User: Here is a nanobody designed against a regulatory domain protein from Caldicellulosiruptor.

Target: MKKIELLKQDMDKVIKEIFMIAIDILGGPKKLVEYKRLTWLASLMEAIFVIYLHNEENKSADEIAEFLGISSQTAKTILQSKPEYAQMKLENSESSEKTHIAGGIAKIAYKKWKEENEKGSMAV

Starting nanobody: QVQLQESGGGLVQAGGSLRLSCAASGSTFSIVIMGWYRQAPGKEREFVAGIILKDYTTYADSVKGRFTISRDNDTVYLQMNSLKPEDTAVYYCAARSVLKPFTPGNWDYWGQGTQVTVSS

Predicted structure:
Amino acid sequence: MKKIELLKQDMDKVIKEIFMIAIDILGGPKKLVEYKRLTWLASLMEAIFVIYLHNEENKSADEIAEFLGISSQTAKTILQSKPEYAQMKLENSESSEKTHIAGGIAKIAYKKWKEENEKGSMAV
Amino acid sequence: QVQLQESGGGLVQAGGSLRLSCAASGSTFSIVIMGWYRQAPGKEREFVAGIILKDYTTYADSVKGRFTISRDNDTVYLQMNSLKPEDTAVYYCAARSVLKPFTPGNWDYWGQGTQVTVSS
């Protein structure tokens, strides 16, 4: 009950941390402005939530969709995304695959966050 | 600054195997992507394999099924099996922190290269 509520608040903090990692691996704020990619950044936050809930909370696509108030197909598309494909398509401004690209970038950012937390798992 | 040091090159007979290593040192915290390129005499440097973090791999068609890229922390490996004379080249390690297509101009750091020679 109270422990579950505190874990939910910590989840928002973690999602923000993963989002900032995603911004960094995209080249930082200046590069995002230069590339004019800002229109799909909202989809990036959504994708990070989906990836986190699946990997850390063991939620299915349907459970994630219900929790976030999004379609099950959106959650499935994000979970099926391929980071190597997203990396190859990021430089193509004509791409219309925003959800698939966002999913791939979210997976890379989540993985980097996971690795950094494992390296820093020792108490301060 | 990041420094890359390759090792493991050498002379091997066709059908043989080699394992290349590339150790990254310095300010390696920001490295997201590492990879391997090769350059045969008189040819342009070409992509061989890339790895995002330690899981997501990409290969040139000419090496798929024969070469395996892997990564442990700041060291990347290239396991080269079923080597052919056409694989003879200088192999270069590369690294970067930003997502971009796998082209030579998109890499921030390069190693000095290690010679791989495959004899008939």

How does it sit?

Model: All structures and binding effects here are computed predictions, not laboratory measurements. Numbering runs sequentially along each chain.

The nanobody meets a mostly helical surface. Its CDR1 reaches target I25 and K112. In CDR2, I52 and L53 lie against target I108, Y56 touches target P83, and D55 forms a salt bridge with target K111. In CDR3, L99 nestles among target I25, Q87, L90 and I108 and makes a backbone hydrogen bond to I25. This design is the baseline until a variant beats it.

User: Is the variant with K to R at position 54, Y to T at 56 and T to Q at 58 predicted to bind worse?

Model: Yes, worse, so the baseline stays. These CDR2 mutations leave no reliable pose to inspect. Binder K54 and T58 only graze the target, so losing the ring against target P83 is a plausible cause.

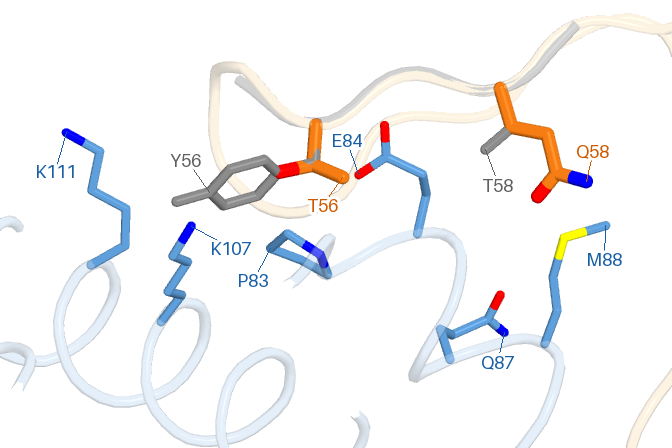
Y to T at 56 and T to Q at 58, overlaid on the baseline pose near target P83 and E84, with old side chains gray, new ones orange and target residues blue. Here and below, any dashes link polar atoms that lie close in one sampled model; the text goes by what most predictions agree on, which may be fewer bonds.

User: What is the net effect of Y to R at position 56, L to V at 99 and P to M at 101?

Model: A large predicted loss, with no dependable placement. Valine may be too short for the hydrophobic patch that binder L99 fills, but the ring beside target P83 and the rigid proline beside target E91 disappear too.

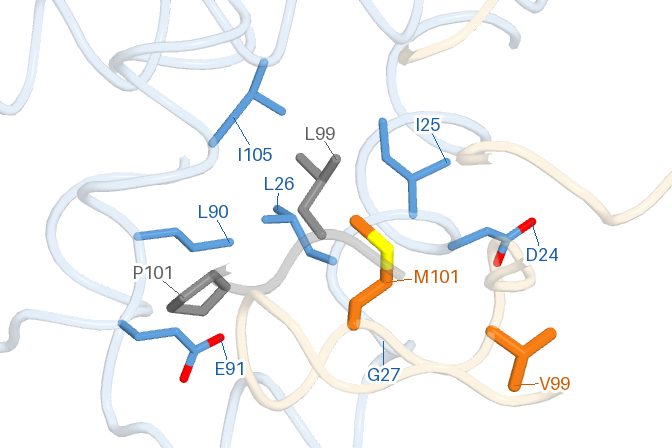
L to V at 99 and P to M at 101, overlaid on the baseline pose near target I25, L90 and E91.

User: So if I introduce L to Q at position 99 and P to K at 101, does binding go down?

Model: Yes, it is predicted to drop sharply, and the pose is uncertain. Lysine could in principle pair with target E91, but glutamine brings a polar amide to greasy target I25, L90 and I108, probably a costly mismatch.

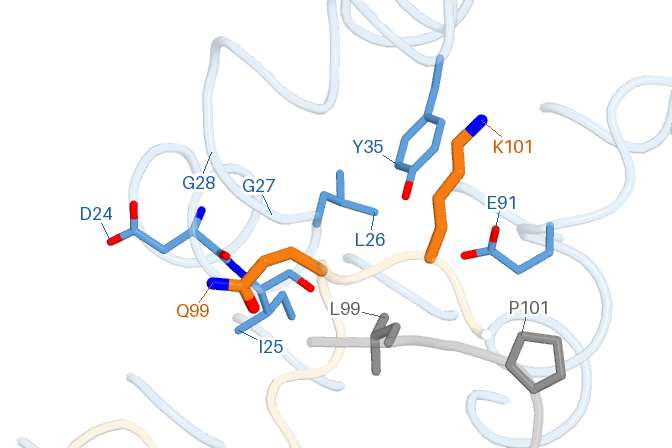
L to Q at 99 and P to K at 101, overlaid on the baseline pose near target I25 and E91.

User: Is Y to H at position 56 with F to L at 102 an upgrade?

Model: No, a predicted downgrade, without a trustworthy pose. Both mutations shrink aromatic side chains, perhaps leaving less surface against target P83 and Q87.

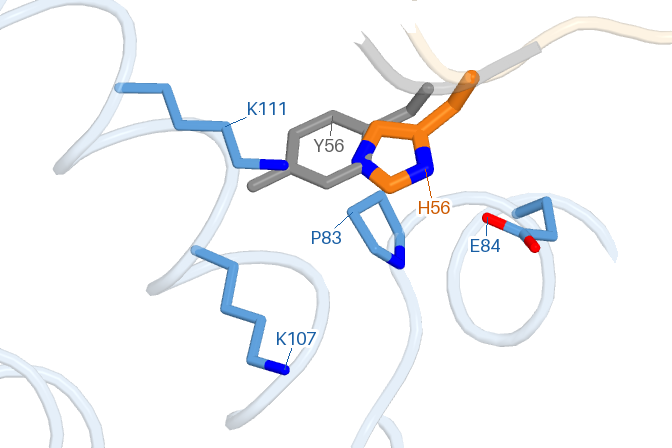
Y to H at 56, near target P83, E84, K107 and K111.

User: What is the expected outcome of I to F at position 52, T to D at 57 and F to M at 102?

Model: Probably greatly diminished binding. With no settled pose, the reasons are guesses: phenylalanine may crowd the space by target Q87 and I108, and aspartate may repel target E84.

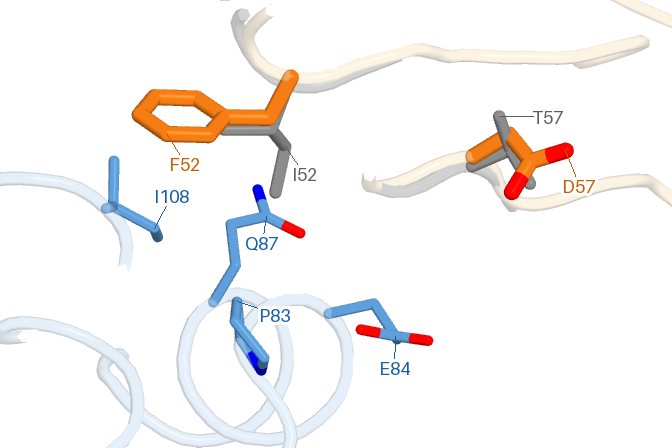
I to F at 52 and T to D at 57, overlaid on the baseline pose near target E84, Q87 and I108.

User: Does the variant with F to D at position 29, D to Q at 55 and K to T at 100 bind worse?

Model: Yes, it is predicted to, and its placement is unclear. Binder F29 and K100 hydrogen-bond to target K112 and Q87 through backbone, which mutation need not disrupt. Neutral glutamine, however, cannot keep the salt bridge to target K111, which may matter more.

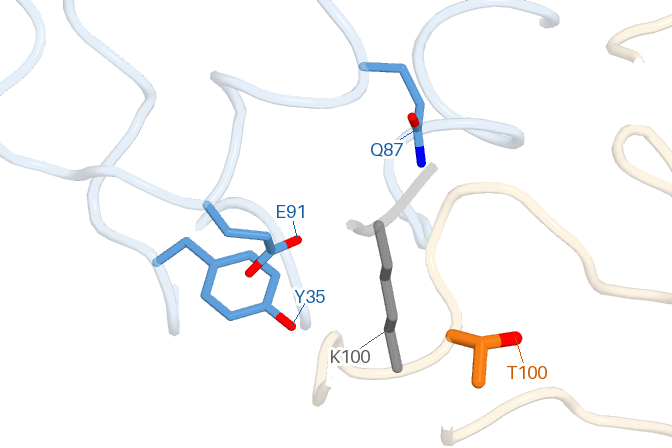
K to T at 100, overlaid on the baseline pose near target Y35, Q87 and E91.

User: What is the net effect of V to L at position 32, Y to W at 56 and F to I at 102?

Model: A large predicted gain, making this the baseline. Where tyrosine lay against target P83, binder W56 spreads across P83, E84, K107, I108 and K111. A broad indole suits proline, isoleucine and the hydrocarbon stems of lysines.

Binder L32 keeps target I25 but leaves K112, while binder I102 moves from target Q87 to E91, adding a backbone hydrogen bond. Binder L53 and L99 lose target I108. The tryptophan looks important, but no mutation is isolated.

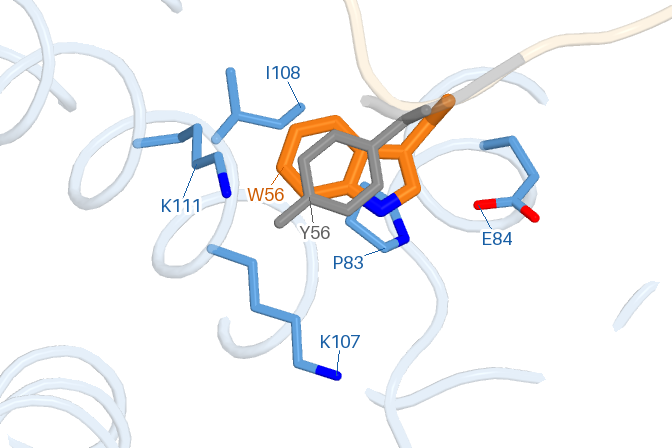
Y to W at 56, near target P83, E84, K107, I108 and K111.

User: So if I introduce T to K at position 58 and I to L at 102, does binding go down?

Model: Yes, it falls steeply in the prediction. Binder K58 rests against target M88 instead of pairing with E84, and binder L102 gives up the backbone bond to target E91 for contact with Q87. Binder L99 also trades target I25 for I108, suggesting the loop is reseated. The baseline stands.

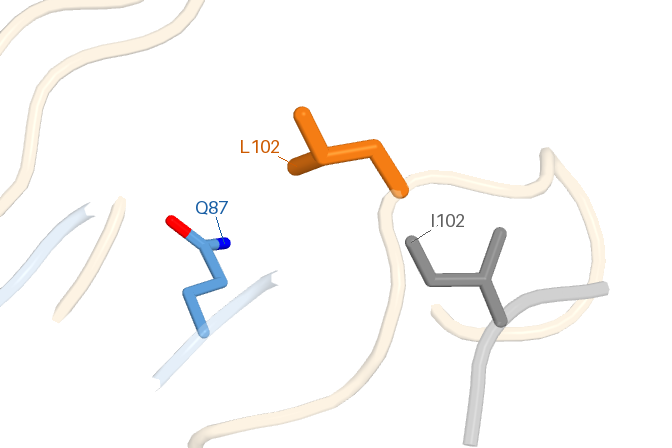
I to L at 102 beside target Q87, with the old binder overlaid on the new pose.

User: Is K to D at position 54 an upgrade?

Model: Yes, a predicted upgrade, and it becomes the baseline. The lysine only brushed target E115, whereas aspartate forms a salt bridge with target K111. That pairing seems to outweigh its closeness to negative E115. Elsewhere, binder L99 regains target I108, binder I102 settles against target Q87, and binder R96 loses a salt bridge to target E91.

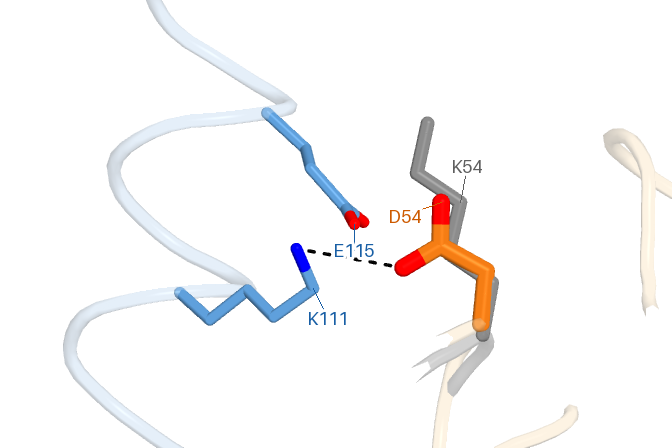
K to D at 54, near target K111 and E115.

User: What is the expected outcome of T to H at position 58?

Model: Probably diminished binding, so threonine stays. It lightly touches target E84 and Q87, while histidine makes no lasting contact. The ring may fit this edge poorly, though such faint contacts explain little.

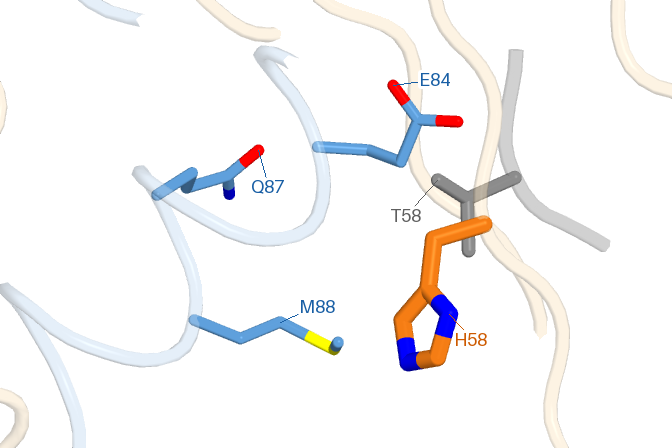
T to H at 58, near target E84, Q87 and M88.

User: Is the variant with F to E at position 29, T to I at 57 and L to N at 99 a worse binder?

Model: Yes, predicted to be much worse, with no credible pose. Binder F29 and T57 barely reach the target, so suspicion falls on placing short, polar asparagine among target I25, L90 and I108.

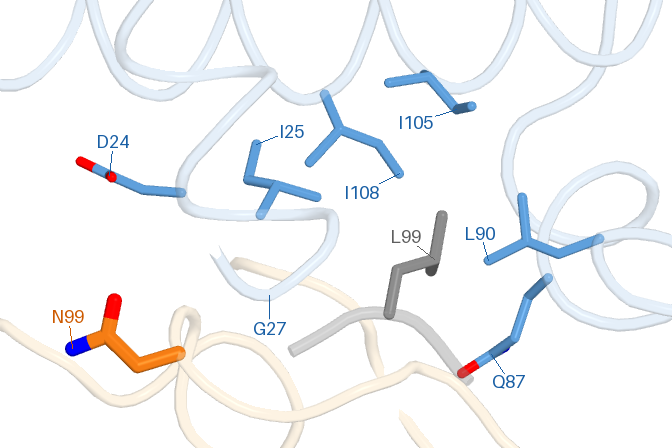
L to N at 99, overlaid on the baseline pose near target I25, L90 and I108.

User: What is the net effect of I to Y at position 102?

Model: Essentially none is predicted, so the baseline keeps isoleucine. Either side chain lies against target Q87, and the ring gains no new partner.

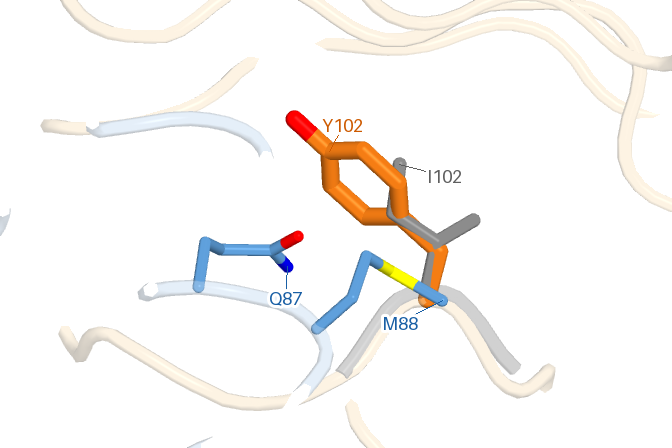
I to Y at 102, near target Q87 and M88.

User: So if I introduce I to S at position 33 and P to F at 101, does binding go down?

Model: Yes, it is predicted to drop. Binder position 33 skims target Q87 either way. Binder F101 leaves target E91 for L26, Y35, R37 and L90, but binder L99 loses target I108 and binder I102 loses Q87. The ring may gain its contacts by displacing CDR3.

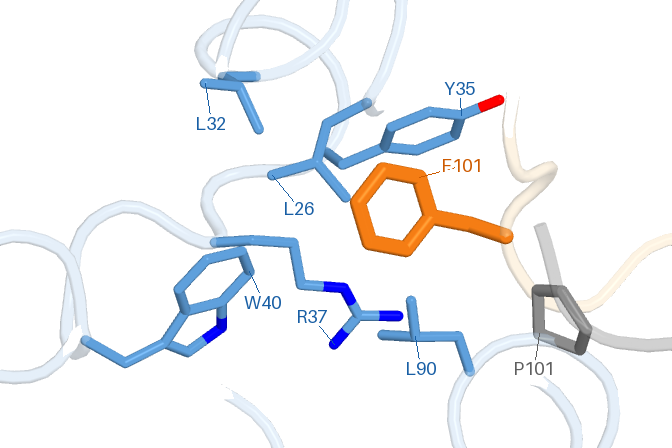
P to F at 101 near target L26, Y35, R37 and L90, with the old binder overlaid on the new pose.

User: Is F to E at position 29 with L to E at 53 and W to H at 56 an upgrade?

Model: No, a severe predicted downgrade, with an unresolved pose. Glutamates might seem suited to target K111 and K112, but binder L53 and W56 cover lysine stems and target I108. Losing that hydrophobic cover probably hurts.

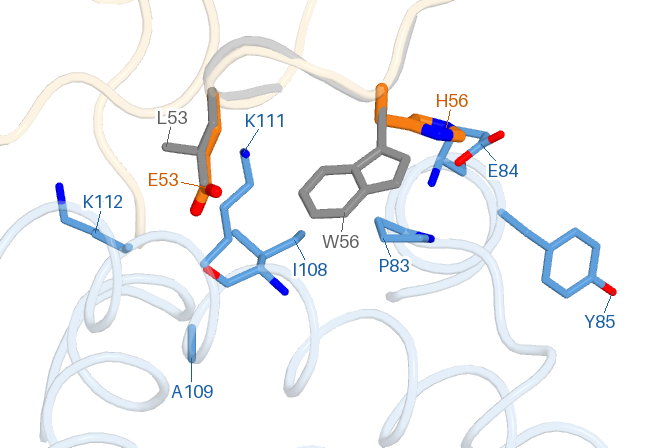
L to E at 53 and W to H at 56, overlaid on the baseline pose near target P83, I108, K111 and K112.

User: What is the expected outcome of I to Y at position 102 with P to S at 104?

Model: Probably improved binding, and both mutations enter the baseline. Binder Y102 keeps the contact with target Q87, while position 104 has no persistent contact before or after. Since tyrosine alone was neutral, serine or the combination seems responsible, perhaps by relaxing CDR3. The contacts do not explain it.

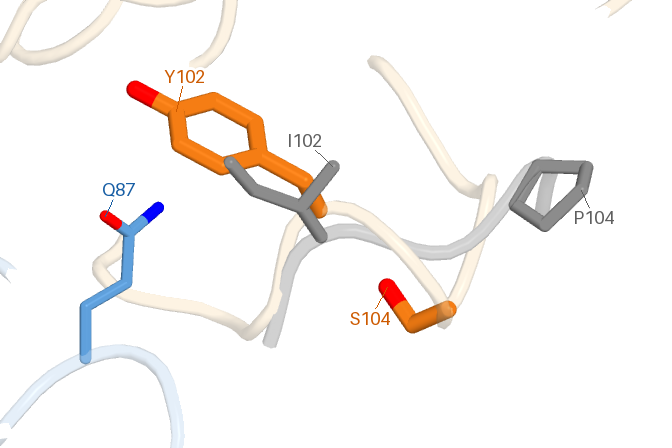
I to Y at 102 and P to S at 104, with target Q87.

User: Does the variant with L to V at position 53 and Y to W at 102 bind worse?

Model: Yes, far worse by prediction. Binder V53 still touches target K111 and K112, and binder W102 even adds a hydrogen bond to target Q87. Binder D55 no longer nestles against target K111, hinting at a looser CDR2, but the contacts hardly account for so large a loss.

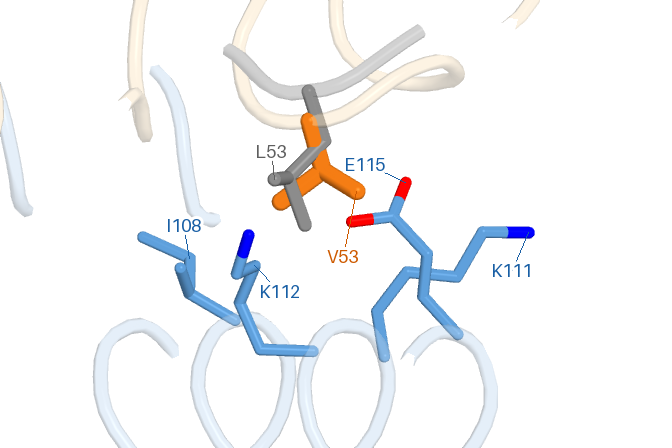
L to V at 53, near target I108, K111, K112 and E115.

User: What is the net effect of D to E at position 55 and T to H at 58?

Model: A predicted net loss. Binder E55 preserves the salt bridge to target K111, while binder H58 drifts from target E84 to graze Y85 and M88. Histidine is the likelier cause, having already hurt on its own.

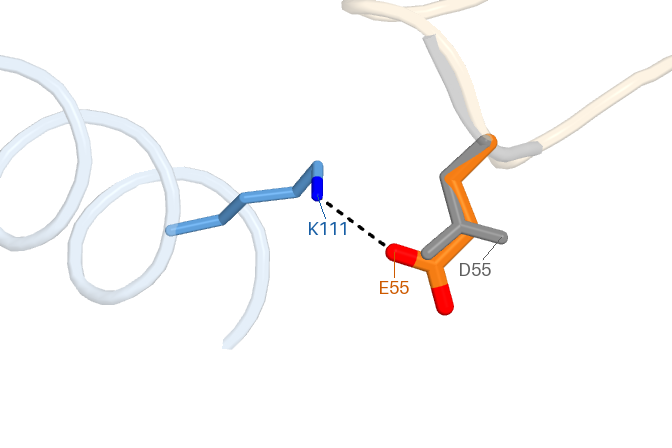
D to E at 55, beside target K111.

User: So if I introduce D to E at position 55 and S to R at 97, does binding go down?

Model: No, it is predicted to hold about steady, and the baseline stays. Glutamate again pairs with target K111, so either acid appears acceptable. Binder R97 loses serine's faint touch on target I25 and finds no stable partner.

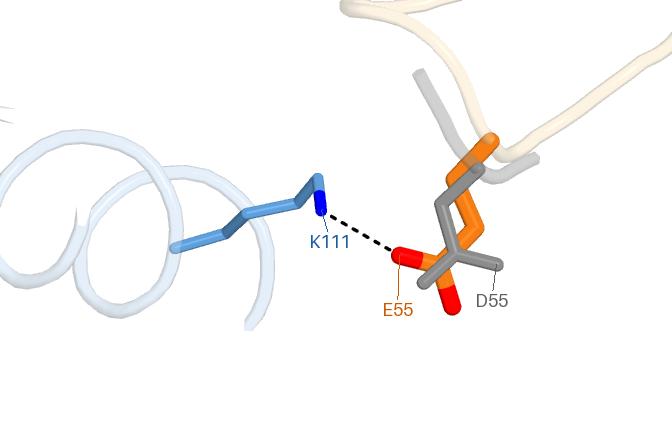
D to E at 55, with target K111.

User: Which design is best overall?

Model: The one carrying L32, D54, W56, Y102 and S104. It is predicted to bind far better than the start, with a confidently modelled interface.

Final nanobody: QVQLQESGGGLVQAGGSLRLSCAASGSTFSILIMGWYRQAPGKEREFVAGIILDDWTTYADSVKGRFTISRDNDTVYLQMNSLKPEDTAVYYCAARSVLKPYTSGNWDYWGQGTQVTVSS

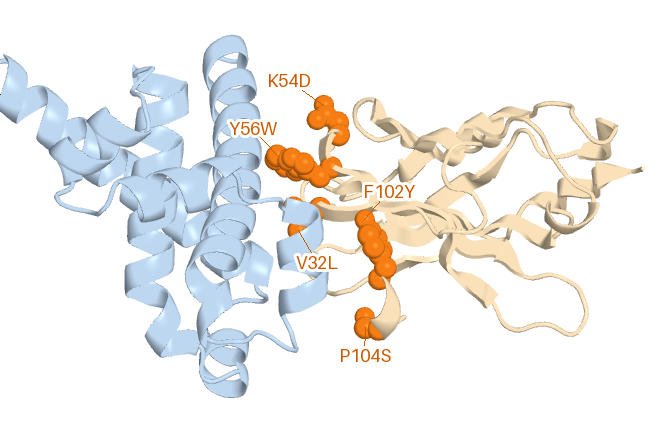
The final complex, with the target pale blue, the binder pale orange and side chains that differ from the start as orange spheres.

User: What does this target want from a binder?

Model: The predictions favor hydrophobic cover with well-placed negative charge. In CDR2, that means tryptophan at 56 across target P83, K107, I108 and K111, isoleucine at 52 beside it, leucine at 53 along the target's lysines, and acids at 54 and 55 facing target K111.

In CDR3, they favor leucine at 99 among target I25, L90 and I108, proline at 101, and tyrosine at 102 against target Q87, with serine at 104. From CDR1, leucine at 32 also covers target I25.

They discourage smaller or more polar residues at 53, 56 and 99, though those mutations always came with others, and bulkier replacements for threonine at 58. Extra contacts alone do not ensure better predicted binding.